The target is an NlpC/P60 domain-containing protein from Cytophagales.

Target sequence: MLRKVLLAGIFTCFLNVSFAQQAASNQVQATRVEGFTNKVLDFAEQHLHIRYRSGGTTKGGFDCSGFVRFCFKNFGMLLPHSSASMGSMGHAVGVDECRPGDLIFFKGSNSRSRNIGHVGIISEVKDGKIKFIHSAYNGGVRFDWLDQERYYQNRFAGIRRVVGVLDLLPDQS

Starting minibinder: DDDEEEKISLELYKASYKFAEQYRKGKFDKKLFDKLEKLIEEAEKKGINTFHLILAKAVIQKVEKREKQ

Here is the predicted structure of the unmutated complex.
Amino acid sequence: MLRKVLLAGIFTCFLNVSFAQQAASNQVQATRVEGFTNKVLDFAEQHLHIRYRSGGTTKGGFDCSGFVRFCFKNFGMLLPHSSASMGSMGHAVGVDECRPGDLIFFKGSNSRSRNIGHVGIISEVKDGKIKFIHSAYNGGVRFDWLDQERYYQNRFAGIRRVVGVLDLLPDQS
Amino acid sequence: DDDEEEKISLELYKASYKFAEQYRKGKFDKKLFDKLEKLIEEAEKKGINTFHLILAKAVIQKVEKREKQ
């Protein structure tokens, strides 16, 4: 796709180099903003089956927040290495409004505690059902469907959109 | 160096969200807007190019465009 755009751009280069440079710059900026979460999720999927490691933030093993931090950092977004700290970032999103790229949070092993102890990245929302990718204590980096995982259902603690600041601003009158 | 980038980026992030939340409710917090502009200038001067900066600049641009109309 990008190569086809470059070929069309070669034709217009004979007309105006300054115009072609500005148009390419605007496309790169728009693509970076709109495509960020897709890039994060594609990158996250490339790391399936990497083992869980407490404190881990690299391919040698990830804990839950280390995996999320690793994926977002690859595209220039710095997140704290703590699921609790991530749980206060961005803005809260309801289950009926969540999107791929949103962070999903769970309580730790004690479901009676209000403390956040786990985090994943929502990868798909289909017919009201949520799929997420995360570094699980058992099994490492994997996909799970929330509605098929009683353990995570019982510990559900919320969803946050960490790249959605522009969504908060009025678009138009 | 990396610690400074993270610190400035997280400050940009927090200021952007706080401003946007207030602006959504009809409040223009000029002090926070000015702070956000200063943080953007500082980040650019230091060559910081995190996604936090991109989002912060987009917030400023969108708000300025709306306020001029």
């Amino acid at each position: 796709m990008l190569r086809k755009v470059l070929l069309a751009g070669i034709f217009t280069c004979f007309l105006n180099v300054s115009f072609a440079q500005q148009a390419a710059s605007n496309q790169v900026q728009a693509t970076r903003v709109e495509g960020f979460t897709n890039k994060v999720l594609d990158f996250a999927e490339q790391h399936l089956h990497i083992r869980y490691r407490s404190g881990g933030t690299t391919k040698g093993g990830f804990d839950c927040s280390g995996f999320v931090r690793f994926c977002f950092k690859n595209f220039g977004m710095l997140l704290p290495h703590s699921s609790a700290s991530m749980g206060s970032m961005g803005h809260a999103v309801g289950v009926d409004e969540c999107r791929p790229g949103d962070l999903i949070f769970f309580k730790g092993s004690n479901s009676r505690s209000r403390n956040i102890g786990h985090v994943g990245i929502i990868s798909e929302v289909k017919d009201g059902k949520i799929k997420f990718i995360h570094s699980a204590y058992n099994g490492g980096v994997r996909f799970d469907w929330l509605d098929q995982e009683r353990y995570y259902q019982n510990r559900f603690a919320g969803i946050r959109r960490v790249v959605g600041v522009l969504d908060l601003l009025p678009d138009q009158s | 160096d990396d610690d400074e980038e993270e610190k400035i980026s997280l400050e940009l992030y927090k200021a952007s969200y706080k401003f946007a939340e207030q602006y959504r409710k009809g409040k223009f917090d000029k002090k926070l807007f000015d702070k956000l502009e200063k943080l953007i200038e500082e980040a650019e001067k230091k060559g910081i190019n995190t996604f936090h900066l991109i989002l912060a600049k987009a917030v400023i641009q969108k708000v300025e465009k709306r306020e001029k109309q």

All structures and binding effects here are computed predictions, not experimental results.

## Candidate 1

Q: What does R24K do in the binder's first helix?

A: It ranks about the same, so the starting design remains the baseline. Both arginine and lysine rest against target Leu168, which probably needs only their hydrocarbon stems.

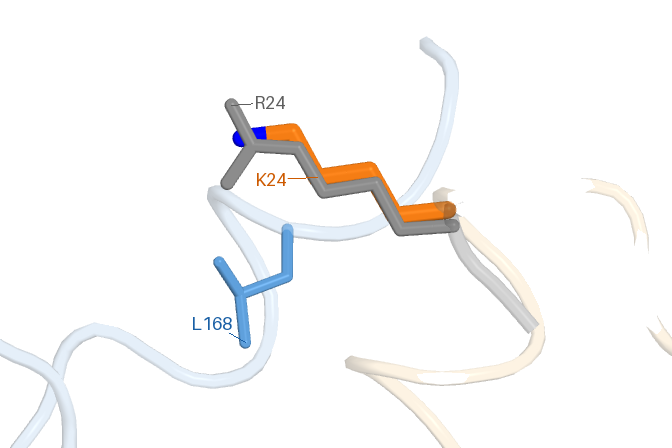
R24K beside target Leu168, with the old side chain gray, the new one orange and target residues blue. Only one of the repeated predictions is pictured each time, with dashes for its possible hydrogen bonds; the text counts only contacts that most of the models share.

## Candidate 2

Q: How do E6K and Y17E fare together in helix 1?

A: The calculation disfavors them. Binder Glu6 forms a salt bridge with target Arg69, whereas lysine brings a like charge close. Glu17 still touches target Gly90 and Val165 but loses the tyrosine's backbone hydrogen bonds and its packing against His91 and Leu168. Either mutation could be responsible.

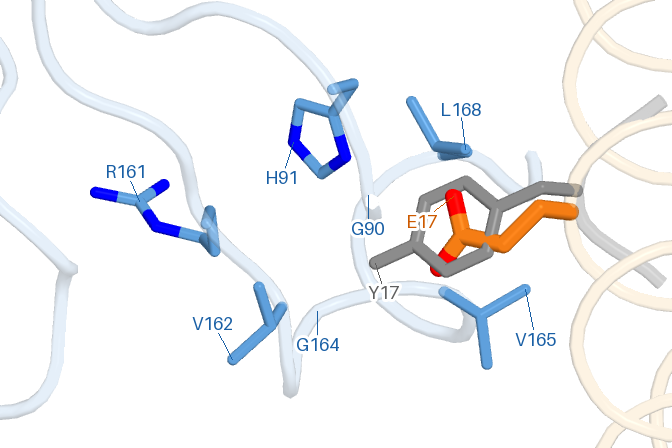
Y17E near target Gly90, His91, Val165 and Leu168.

## Candidate 3

Q: What happens when Y23W enlarges a ring in helix 1?

A: The design ranks far worse. Tryptophan keeps target Leu169 but loses Pro170, and binder Phe51, Val63 and Arg66 also lose contacts. The larger ring may shift how the whole binder sits.

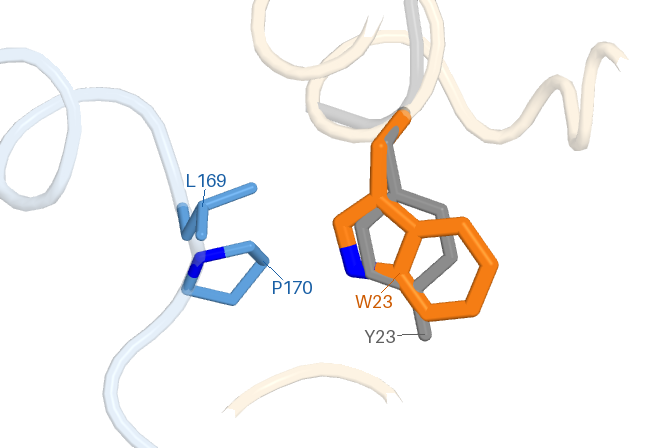
Y23W with target Leu169 and Pro170, the old binder overlaid on the new pose.

## Candidate 4

Q: What comes of pairing Y17Q with R66L in helix 3?

A: The ranking is essentially unchanged. Of the tyrosine's partners, Gln17 retains only target Gly90. Binder Leu66 keeps target Pro170 and, along with binder Lys65, reaches Gln172. These gains may offset a loss, or the tyrosine may be dispensable.

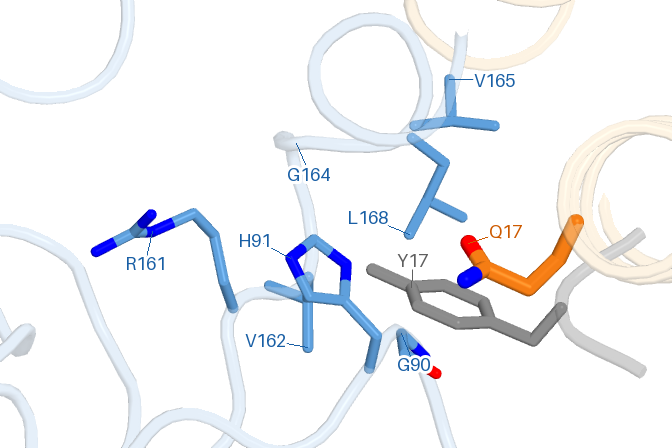
Y17Q near target Gly90, His91, Val165 and Leu168.

## Candidate 5

Q: How does E6T affect the prediction?

A: It ranks level with the baseline. Threonine gives up the salt bridge to target Arg69 and only grazes Leu78, while binder Gln69 gains a hydrogen bond to target Gln172. The salt bridge appears not to be essential.

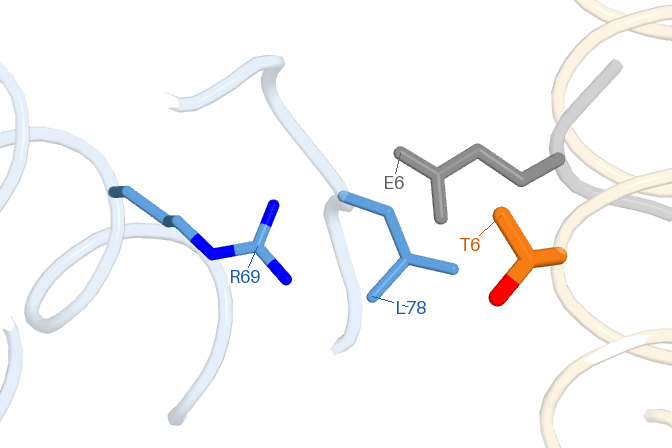
E6T with target Arg69 and Leu78.

## Candidate 6

Q: What do F51M and K62R do in helix 3?

A: The pair is predicted to improve binding and becomes the baseline. Met51 drops the ring's contacts with target Arg32 and Val163 but keeps Val33, Phe36, Met77 and the backbone hydrogen bond to Gly76. Its flexible chain may fit this hydrophobic pocket more easily.

Binder Arg62 stays on target Leu169 and trades a salt bridge with Asp171 for contact with Gln172. Neither mutation can be credited alone.

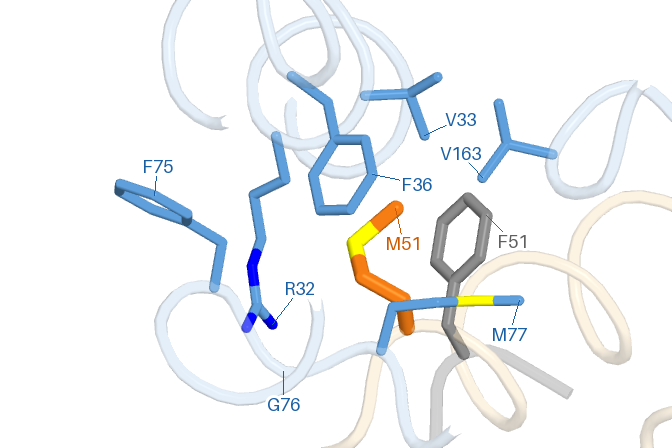
F51M among target Arg32, Val33, Phe36, Gly76 and Met77.

## Candidate 7

Q: Does K57R in helix 3 change anything?

A: The calculation is indifferent. Both side chains are positively charged and merely brush target Gln29, so the baseline stands.

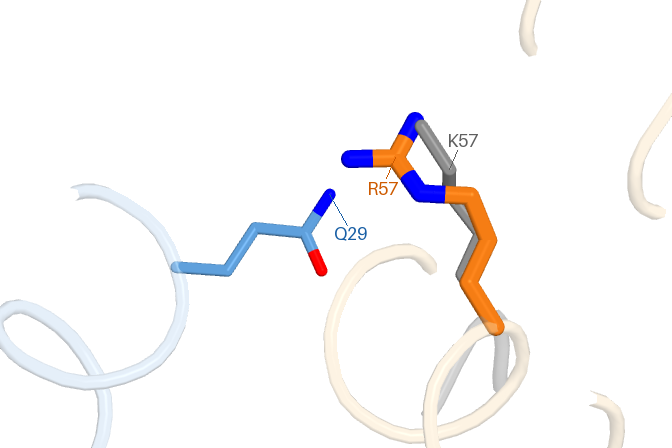
K57R beside target Gln29.

## Candidate 8

Q: How do I54V and Q61M fare in the same helix?

A: They rank about the same and are not kept. Valine preserves the isoleucine's packing against target Gln29 and Arg32. Binder Met61 sits against target Asn26 more fully than glutamine does, with no evident benefit.

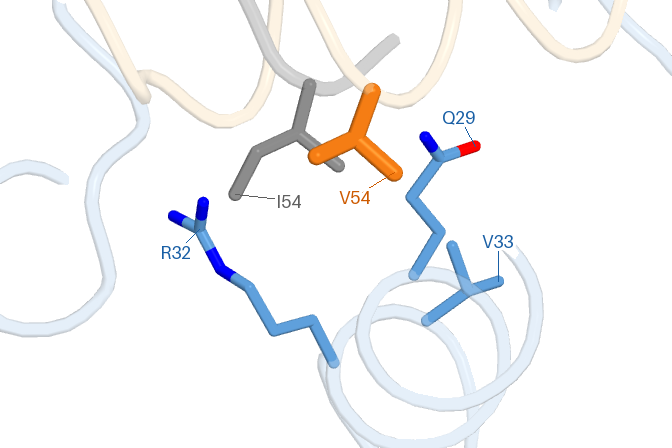
I54V with target Gln29, Arg32 and Val33.

## Candidate 9

Q: What follows from E6L together with H52Q in helix 3?

A: The calculation favors the pair, and both join the baseline. Leu6 gives up the salt bridge to target Arg69 but stays on Leu78, which binder Glu5 now touches too. Binder Gln52 no longer packs against Leu78, yet keeps the hydrogen bond to its backbone and the contact with target Met77. A nonpolar partner may suit Leu78, though the two mutations' effects cannot be separated.

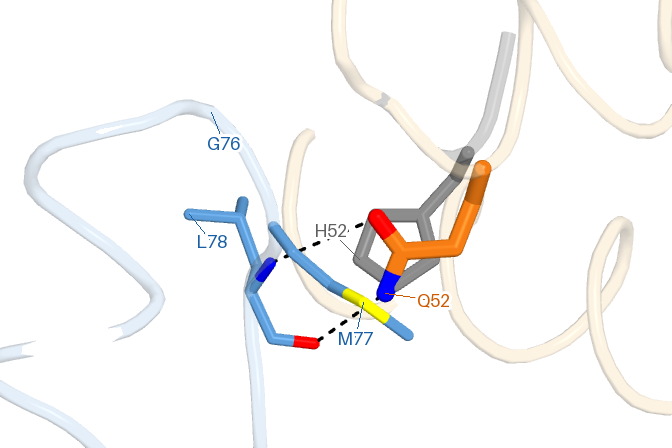
H52Q with target Gly76, Met77 and Leu78.

## Candidate 10

Q: What is the effect of Y17D with R62P?

A: They are predicted to impair binding severely. Binder Asp17 touches only target Val165. In the baseline, binder Arg62 lies against target Leu166, Leu169 and Gln172 and hydrogen-bonds to Gln172 and the Leu166 backbone; proline holds no stable contact.

Proline also tends to break helices, and aspartate puts a charge beside a nonpolar surface, so both are plausible causes.

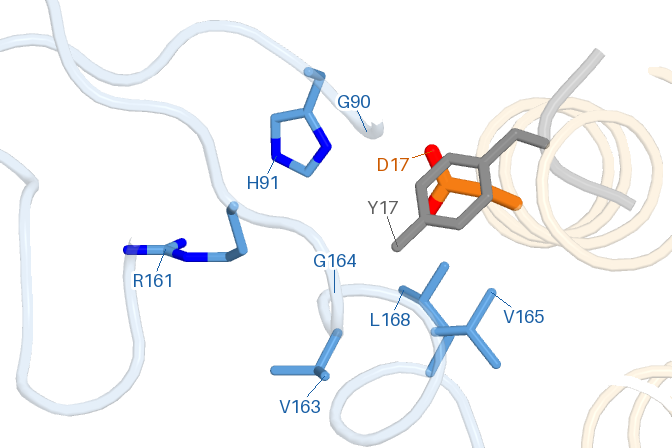
Y17D near target Gly90, His91, Val165 and Leu168.

## Candidate 11

Q: How does E21V in helix 1 combine with R62L?

A: The candidate ranks worse. Binder position 21 scarcely reaches target Leu168 before or after. Leu62 keeps only target Leu169, losing the arginine's reach and hydrogen bonds. That loss is the likelier cause, and new bonds from binder Arg24 to the target backbone apparently do not compensate.

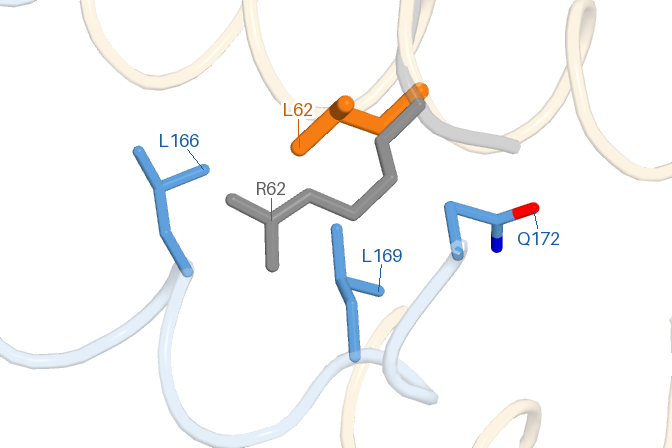
R62L with target Leu166, Leu169 and Gln172.

## Candidate 12

Q: What does Y17T do on its own?

A: It ranks better and is carried forward, although threonine touches only target Gly90. Binder Tyr13 shifts away from target Met77 and Met89 and gains a hydrogen bond to the Val163 backbone. Binder Leu6 and Leu10 pick up target Leu79 and Met89, respectively.

A small, neutral residue may let helix 1 settle more favorably. The glutamate, glutamine and aspartate candidates show no such gain, but these residues are longer or charged, and each comes with a second mutation.

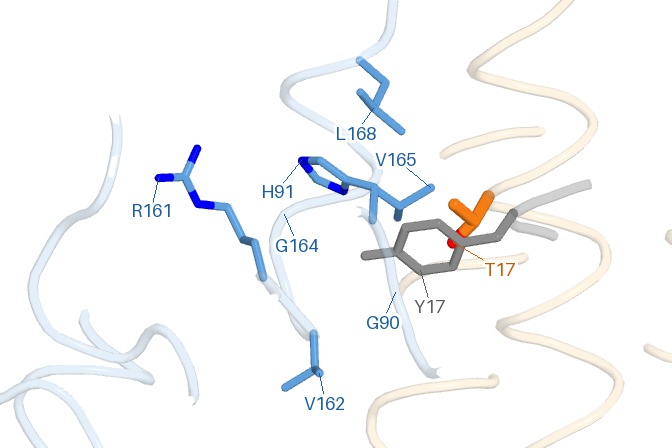
Y17T near target Gly90, His91, Val165 and Leu168.

## Candidate 13

Q: What about N49D, in the loop before helix 3?

A: The ranking barely moves, and the baseline stays. Aspartate turns a glancing contact with target Arg32 into a salt bridge. Charge pairs often gain little when they must compete with water, which may apply here.

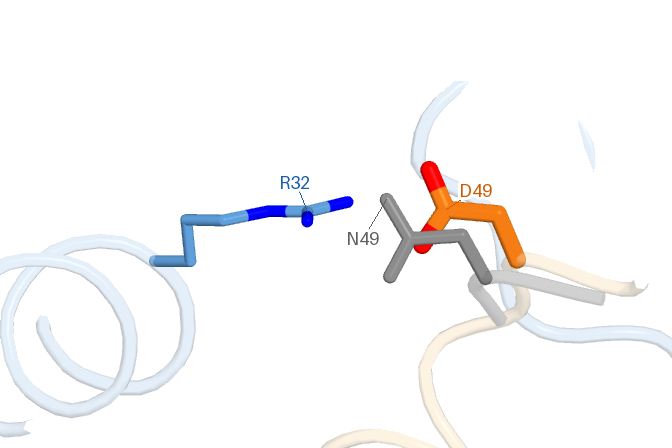
N49D beside target Arg32.

## Candidate 14

Q: How do Y13F and R24V fare in helix 1?

A: The calculation disfavors this pair. Binder Tyr13 hydrogen-bonds to the target backbone from Val162 to Val165. Phenylalanine, lacking the hydroxyl, loses these bonds and packs against Met77, Met89, Gly90 and Val162. Binder Val24 keeps target Leu168 and adds Leu169. The missing hydroxyl is the likelier cause, though it is not tested alone.

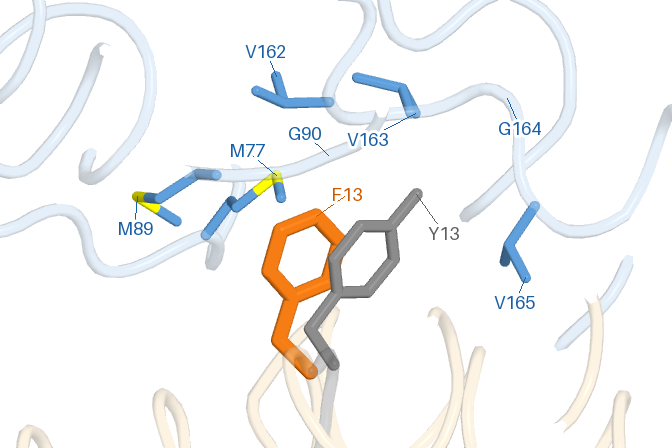
Y13F with target Met77, Met89, Gly90 and Val162 through Val165.

## Candidate 15

Q: What happens when I54V is paired with R66H?

A: The candidate ranks on a par with the baseline and is not adopted. Valine again keeps target Gln29 and Arg32, and histidine takes over the arginine's contact with target Pro170. Both positions seem tolerant.

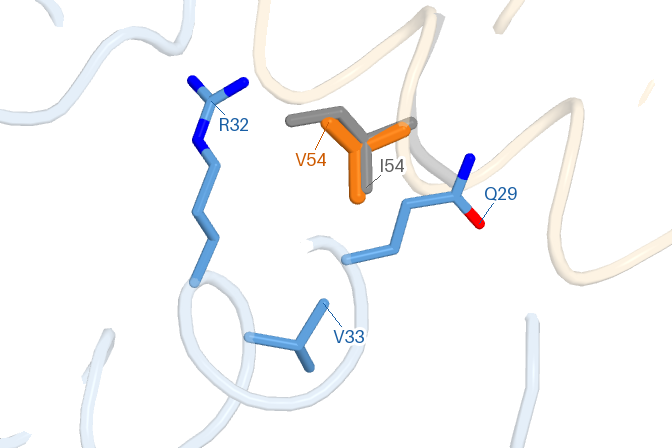
I54V with target Gln29, Arg32 and Val33.

## The final design

The best design overall is candidate 12, carrying E6L, Y17T, F51M, H52Q and K62R. It ranks far better than the start, and its interface is predicted with confidence.

Final sequence: DDDEELKISLELYKASTKFAEQYRKGKFDKKLFDKLEKLIEEAEKKGINTMQLILAKAVIQRVEKREKQ

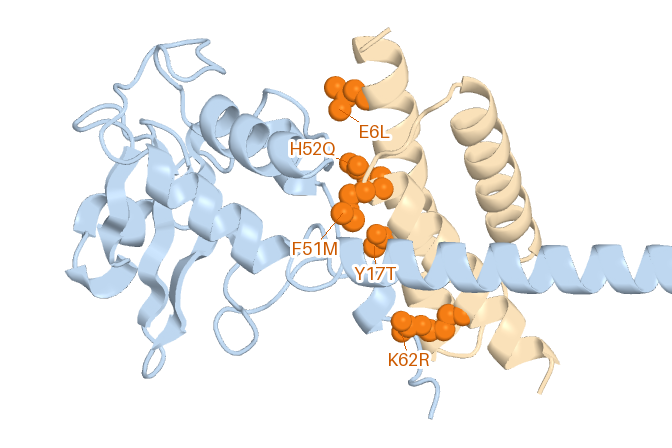
The final complex, with the target pale blue, the binder pale orange and side chains that differ from the start as orange spheres.

## What this target wants

The predictions favor largely nonpolar packing, anchored by hydrogen bonds to the target backbone. In binder helix 1, that means leucines at 6 and 10 over target Leu78 to Pro80 and Met89, Tyr13 bonding to the Val162 to Val165 backbone, and a small, neutral threonine at 17. Binder Ala20 and Tyr23 cover target Leu168 to Pro170.

In helix 3, the favored design places Met51 against target Val33, Phe36 and Met77, and Gln52 at the Leu78 backbone. Nonpolar binder residues Leu55, Ala58 and Val59 cover target Val165, Leu166 and Leu169, while the long, polar Arg62 reaches Gln172.

The calculation most clearly disfavors tryptophan at binder position 23. Judging from paired mutations, it also argues against lysine at 6, phenylalanine at 13, acids at 17, and proline or leucine at 62. Conservative swaps at 24, 54 and 57 make little predicted difference, and salt bridges to target Arg32 or Arg69 appear optional.